Engineer: An arginine on a target loop sits amid the binder's contacts, engaged through both side chain and backbone. The target is a putative HAD superfamily hydrolase from Micromonosporaceae: MPSYQAVLFDFFGTLTRSVQRGAAHSGVAELLGCPHETLTDVLDRTFYERATGRLGDDEATMRWLCAQAGVHPSDAVVRAAVASRHRAVRADTRLRRDAVSTLAALRRRGLRTGLISDCTHELPAFLPRLPIASLLDVRVLSVEVGRCKPDPELYLAACRRLGLAPEDCLYVGDGGSQELTGAERAGLSAARLAAPDLTEHMVFNADLDWVGPVLGSLREVLDLVDNGPVVDALPVSAGAPGADGTVFVPPAPPVSPGAARLASRTAGRRRRAARQPG

The starting design is a 64-residue minibinder: MKEEIKEFIRNSSKEEIIAFMESLGPEQIDEFFDMVLDELTPEEWEDLEEMQYVAVMNNPRLSA

Backbone model:
């Protein structure tokens, strides 16, 4: 009998792949007239100040960030940098291959789904256009609430909006911001996502000492909700890979039957990765 | 194989790509994405994510 009625997810690094800042962030630095490394350092060091939303709107927050970097651009340059950073963050954000299917599977099981994220102004702007938006019953974003993880209010606000007790909710995250400890202190169960792409992912305030269930992929959350928390079970081998050892070989794509469909073949783009505070 | 998949995505209609994804099993659709992860522009990737949503919603087996 499943004990959970909802699953609440972190976003960056959890519903998305590992995020690294790509070439688009160099464009932000160029607009601002500061070295790329300076911008990256300030972004990393000031994440929580910006993620609370207490610095004001996008432009006010960007102006404050610029002051931390030692530059003072015109209002027009600040607006351009805000737009450029929105594009950069969006371009560097890719959903995990199993995010859509896992959320859909949870909902078909009758569970509620939600998102709890420490984020700056970019996420609220693009989240509604993501395909997962319709698969999330609640969204609690630090920049809108004025608090960051592990503050219990983020977790409790999500549970209240769902009409559920924290004890009925499972939190899943990669461990940034002490988020797993924070979820447990708020009364939720927690599970860590330890997907292979996260080994090089740098998170802020990582929850290194937290102990509990570890998932090798988002899809593995379905085992937790189907079987409930494991009680009195012998320890399984730590780090057991998720998959049953089945090697996926994709089928060949279908042969294109309509040759007349060759009117538009447009440029591909290059591979890239971007790092985001998680 | 990656070149064939990339050509398929770029030369096929949205409906054809959705139908292809609907024909896959749950793990196959996930691995299809892995095959093209670094081969597409951000815009192409966004379109593919939307098409995956449609395929998943059309075929309950993909979200079993």
């Amino acid at each position: 009998m499943p004990s959970y009625q909802a699953v609440l997810f972190d976003f960056f690094g959890t519903l998305t792949r590992s995020v690294q800042r790509g070439a688009a962030h160099s464009g932000v630095a160029e607009l601002l007239g500061c070295p790329h490394e300076t911008l990256t350092d300030v972004l990393d060091r000031t994440f929580y100040e910006r993620a609370t939303g207490r610095l004001g709107d996008d432009e006010a927050t960007m102006r404050w960030l610029c002051a931390q970097a030692g530059v003072h651009p015109s209002d027009a340059v600040v607006r351009a940098a805000v737009a450029s950073r929105h594009r950069a963050v969006r371009a560097d954000t890719r959903l995990r291959r199993d995010a859509v299917s896992t959320l859909a599977a949870l909902r078909r099981r009758g569970l509620r789904t939600g998102l709890i994220s420490d984020c700056t102004h970019e996420l609220p702007a693009f989240l509604p256009r993501l395909p997962i938006a319709s698969l999330l019953d609640v969204r609690v974003l630090s920049v809108e609430v004025g608090r960051c993880k592990p503050d219990p209010e983020l977790y409790l606000a999500a549970c209240r909006r769902l009409g559920l007790a924290p004890e009925d909710c499972l939190y899943v995250g990669d461990g940034g911001s002490q988020e797993l400890t924070g979820a447990e202190r708020a009364g939720l169960s927690a599970a860590r996502l330890a997907a292979p792409d996260l080994t090089e992912h740098m998170v802020f305030n990582a929850d290194l000492d937290w102990v509990g269930p570890v998932l090798g992929s988002l899809r593995e959350v379905l085992d937790l909700v189907d079987n409930g928390p494991v009680v009195d079970a012998l320890p399984v081998s730590a780090g057991a890979p998720g998959a049953d050892g089945t090697v996926f070989v994709p089928p060949a794509p279908p042969v294109s039957p309509g040759a007349a469909r060759l009117a538009s073949r447009t440029a591909g783009r290059r591979r890239r990765a971007a790092r985001q505070p998680g | 194989m990656k070149e064939e998949i990339k050509e398929f995505i770029r030369n096929s209609s949205k409906e054809e790509i959705i139908a292809f994804m609907e024909s896959l099993g749950p793990e196959q659709i996930d691995e299809f994405f892995d095959m093209v992860l670094d081969e597409l522009t951000p815009e192409e990737w966004e379109d593919l994510e939307e098409m995956q949503y449609v395929a998943v919603m059309n075929n309950p087996r993909l979200s079993a």

Analyst: That arginine is R97. The binder's third and fourth helices meet it and its neighbours, while the first two lie against a proline-rich target loop around P253. All structures and outcomes here are computed, not measured.

Engineer: What does M57L/A64R do to the binder?

Analyst: It ranks far worse. M57 in helix 4 grazes the target's A104 and L135, while leucine finds no steady partner. Terminal residue 64 stays marginal as arginine. The pose shifts, but such faint contacts don't explain the drop.

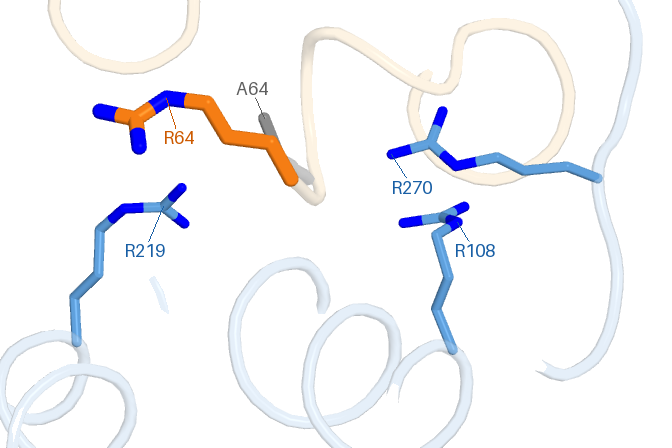
A64R with target R108, R219 and R270, showing the old side chain in gray, the new in orange and target residues in blue. Only one of the repeated predictions is pictured each time, with dashes for its possible hydrogen bonds; the text goes by what most predictions agree on, which may be fewer bonds.

Engineer: And E4Y/E50D?

Analyst: Predicted binding is about the same, so the starting design stays. In a shifted pose, Y4 in helix 1 lies against the target's V249, P250 and A252, where glutamate only brushed P253. Position 50 in helix 4 remains peripheral.

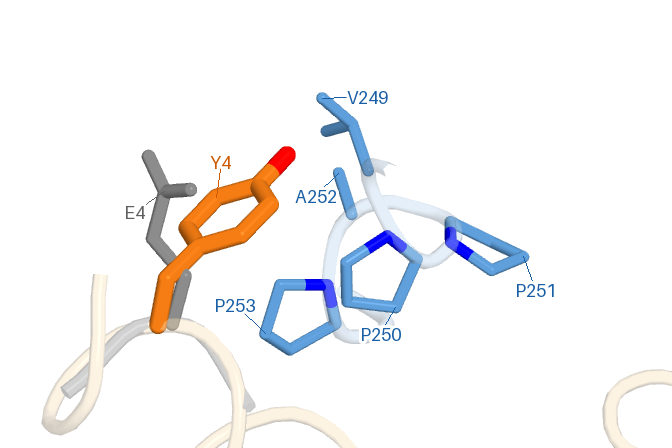
E4Y with target V249 through P253, the old binder laid onto the new pose.

Engineer: How does E16V/E46D fare?

Analyst: It is predicted to impair binding severely. V16 in helix 2 loses a faint contact with target R261. D46 in helix 4 keeps the salt bridge to target R90 but not the packing. The pose shifts, separating binder E49 from R90 and P42 from target A91. Aspartate's shorter reach may contribute.

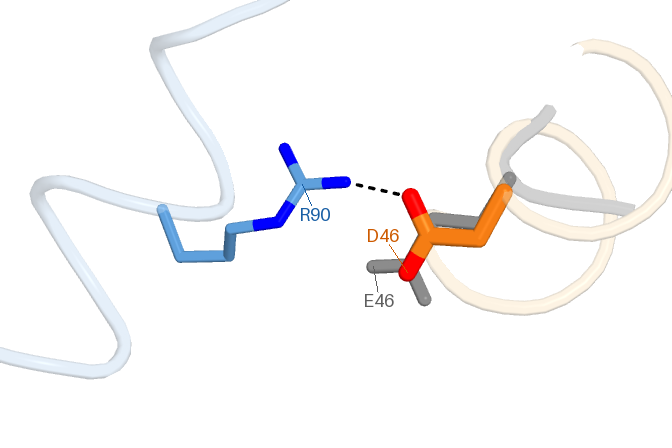
E46D beside target R90.

Engineer: What about E49Q?

Analyst: This mutant ranks better and becomes the best design so far. In helix 4, Q49 still rests on target L95 but gives up glutamate's hydrogen bond to that backbone and its salt bridge to R90. As the pose shifts, binder W45 bonds to the L95 backbone and M57 meets target L135. A neutral amide may be easier to bury here than a charge.

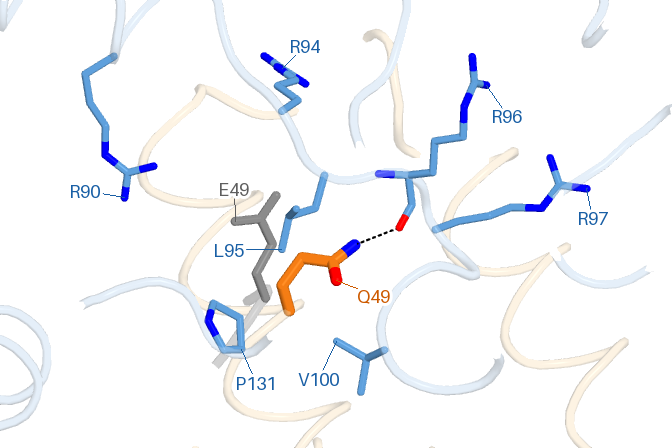
E49Q among target R90, R94 through R97, V100 and P131.

Engineer: What happens with L40Y/E44D?

Analyst: It is much less likely to bind, by the model. Loop residue 40 keeps its backbone hydrogen bond to target R94, and D44 in helix 4, previously a free position, just reaches target L262. However, the pose moves and binder L37 loses its backbone bond to R94, perhaps to accommodate the bulkier tyrosine.

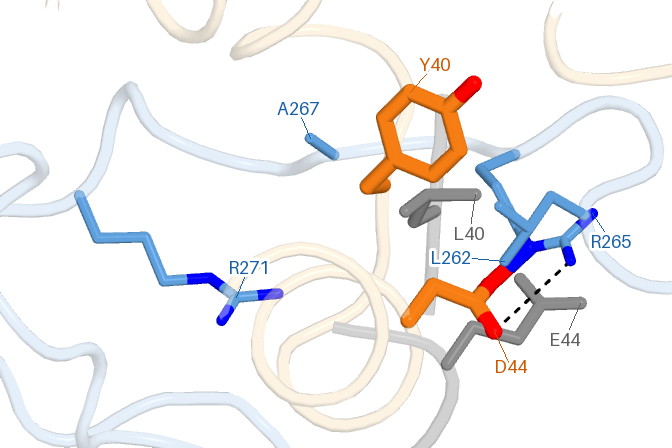
L40Y/E44D with target L262, R265, A267 and R271.

Engineer: And F20Y/E50Q?

Analyst: The pair is predicted to boost binding and is carried forward. In helix 2, F20 only skimmed target P251, whereas tyrosine, with its added hydroxyl, bonds to that backbone and lies against P253 and P254. Q50 stays against target P131 and adds a bond to the R129 backbone. Both mutations supply hydrogen-bond donors suited to backbone carbonyls, though neither can be credited alone.

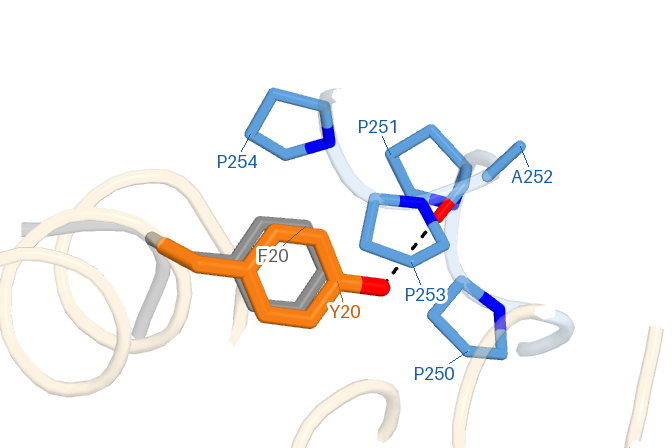
F20Y beside target P250 through P254.

Engineer: What comes of F8W/E31A?

Analyst: The ranking hardly moves, so neither is kept. W8 in helix 1 retains the packing against target P253 and P254 and adds a bond to the P254 backbone. A31 in helix 3 keeps target F248 but loses P250, and binder Q28 loses its bond to target V249. Gains and losses may cancel.

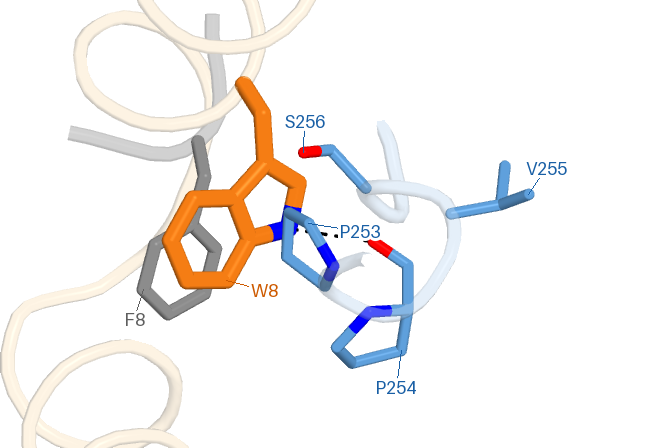
F8W with target P253 through S256.

Engineer: How about I5Y?

Analyst: It ranks level with the best design so far and is left out. In helix 1, isoleucine rests on target P253. Tyrosine also covers P250 and A252 and bonds to the P250 backbone, while binder M1 loses A252. Extra contact on this loop need not improve predicted binding.

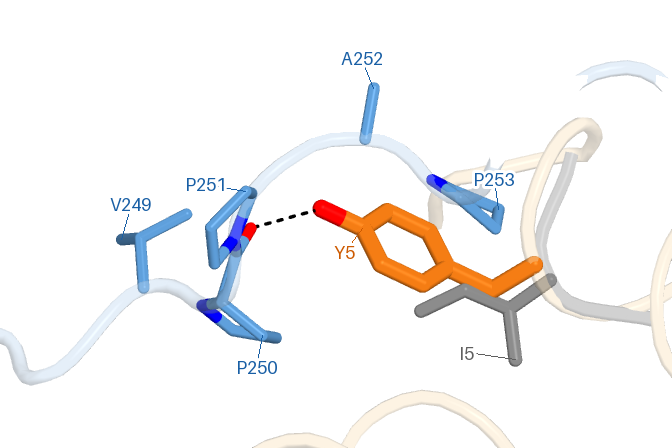
I5Y against target V249 through P253.

Engineer: What does L24M/P26I do?

Analyst: It is predicted to improve binding, and both mutations stay. Loop residue M24 covers target P250 and P251, as leucine did. In helix 3, P26 hardly reached target R219, while isoleucine settles against S101. Binder D30 also no longer sits close to the like-charged target D98, and Q49 bonds to the target's L95 backbone. Added packing or eased repulsion could be responsible.

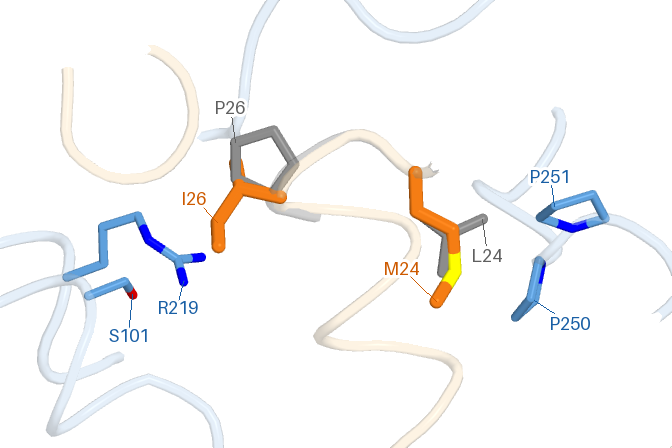
L24M/P26I with target S101, R219, P250 and P251.

Engineer: And Y53M?

Analyst: That ranks worse. In helix 4, methionine still fits against the target's hydrophobic V100, P131 and L135, but lacks tyrosine's hydrogen bond to S134. This suggests that the hydroxyl, and possibly the rigid ring, matters.

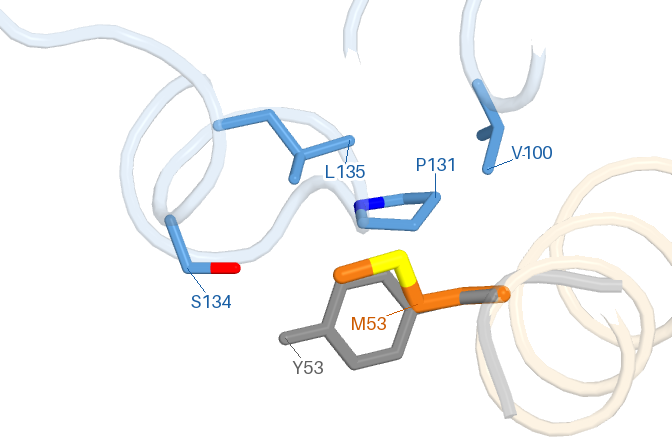
Y53M among target V100, P131, S134 and L135.

Engineer: What about I26L?

Analyst: Predicted binding is essentially unchanged, and I26 stays. Leucine leans on target R219 instead of S101, and binder P60 loses target R108. The position seems to accept either branched side chain.

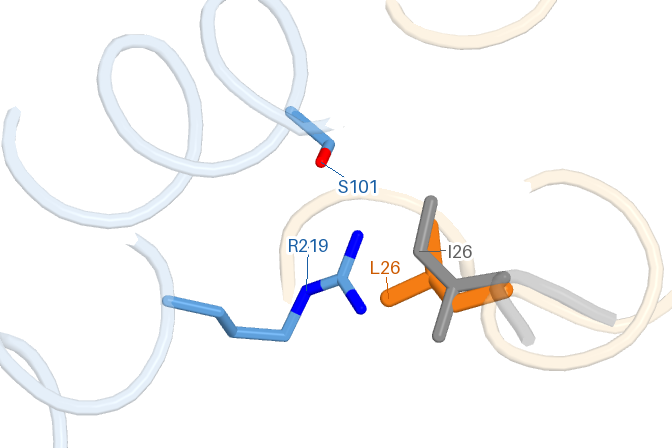
I26L with target S101 and R219.

Engineer: How does F32L compare?

Analyst: It is about as likely to bind, by the model, so F32 remains. Either residue in helix 3 only brushes target P250, which probably leaves little to lose.

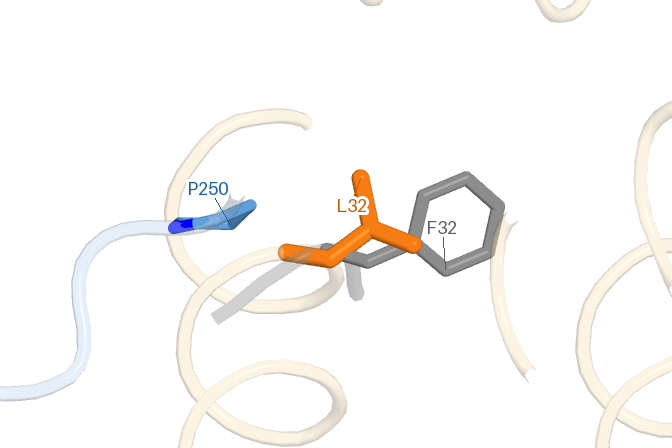
F32L near target P250.

Engineer: And W45Y/Y53S?

Analyst: This mutant is predicted to diminish binding sharply. W45 in helix 4 lies against target R94 and bonds to the L95 backbone, and tyrosine does neither. S53 bonds to target S134 and the P131 backbone but no longer reaches V100 or L135. The pose shifts, and binder L37 and L40 lose their backbone bonds to R94. Either smaller side chain could be to blame.

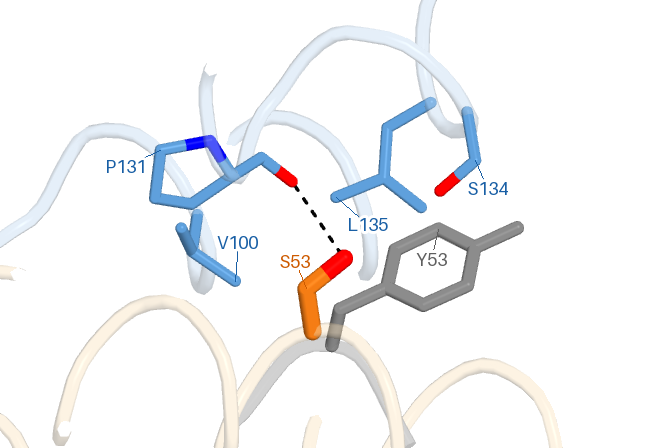
Y53S with target V100, P131, S134 and L135.

Engineer: What happens with D30T/L37N?

Analyst: It ranks far worse. In helix 3, D30 rests on target R97 and pairs with R219, while L37 meets target R17 and bonds through its backbone to R94. The mutant adopts a different pose, with T30 at target P131, S134 and L135 and N37 scarcely engaged. The original residues may help fix this helix's placement.

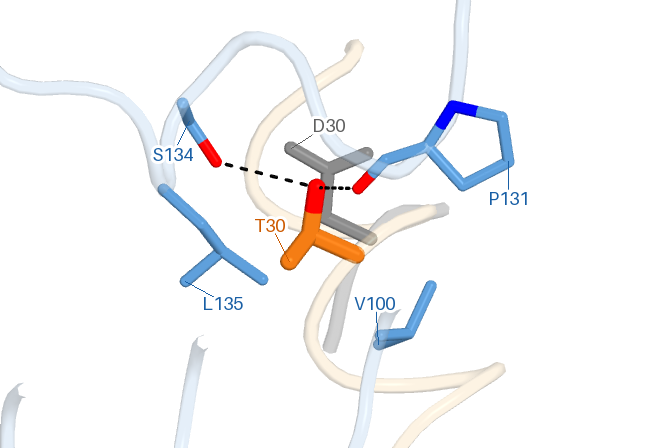
D30T with target V100, P131, S134 and L135, the old binder laid onto the new pose.

Engineer: How about Q49E/Q50Y?

Analyst: By the model, it is far less likely to bind. E49 regains the salt bridge to target R90 but lacks glutamine's bond to the R96 backbone. Y50 loses the bond to target R129 and most contact with P131, and the pose shifts. This fits the earlier preference for Q49, though Y50 may share the cost.

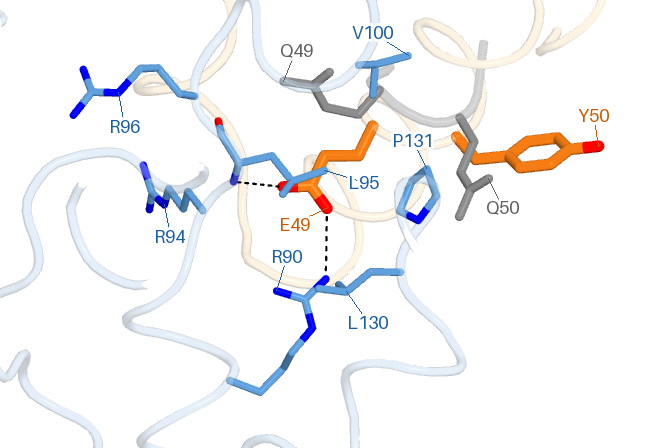
Q49E/Q50Y with target R90, R94 through R96, V100, L130 and P131.

Engineer: And P42Q/W45I?

Analyst: It is predicted to impair binding greatly. In helix 4, Q42 keeps proline's contact with target A91 and adds bonds to the R90 and T93 backbones, but I45 holds none of tryptophan's contacts. Binder L37 and L40 again lose target R94. Both mutants lacking W45 share that loss, suggesting that its indole supports the arrangement.

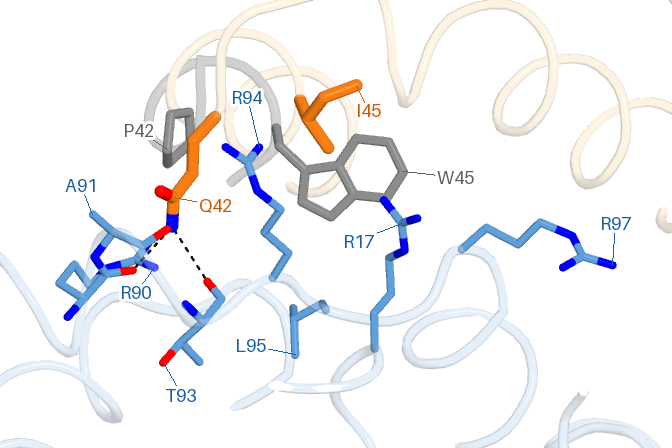
P42Q/W45I with target R17, R90, A91, T93 through L95 and R97.

Engineer: Which design is best overall?

Analyst: The one carrying F20Y/L24M/P26I/E49Q/E50Q, which ranks far better than the start: MKEEIKEFIRNSSKEEIIAYMESMGIEQIDEFFDMVLDELTPEEWEDLQQMQYVAVMNNPRLSA

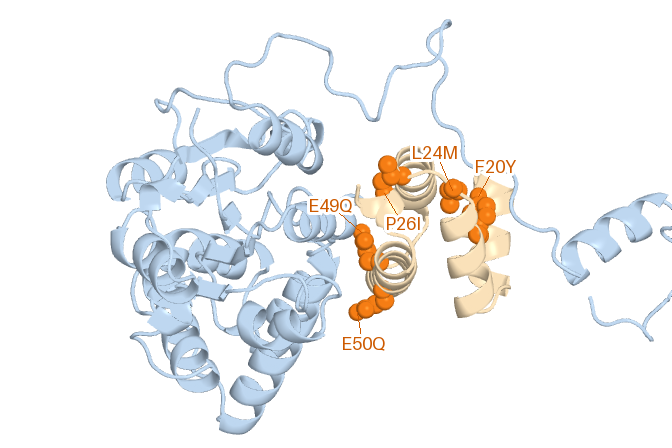
The final complex, with the target pale blue, the binder pale orange and side chains that differ from the start as orange spheres.

Engineer: So what does this target want from a binder?

Analyst: The predictions favor neutral donors facing the target's backbone: Q49 at L95 and R96 and, judged only as a pair, Q50 at R129 and Y20 at P251. Binder position 53 suits tyrosine, which combines hydrophobic packing with a bond to target S134. M24 with a branched hydrophobic residue at 26 is also favored.

By inference from paired mutations, W45, L37 and L40 are worth keeping around target R94, as are acidic D30 at target R219 and E46 at R90. Binder D34 pairs with target R97 but is untested.

The predictions argue against shrinking binder residues 45 or 53, or restoring the charge at 49 just to make a salt bridge. Larger aromatics in helix 1 add contacts on the proline-rich loop without a predicted gain.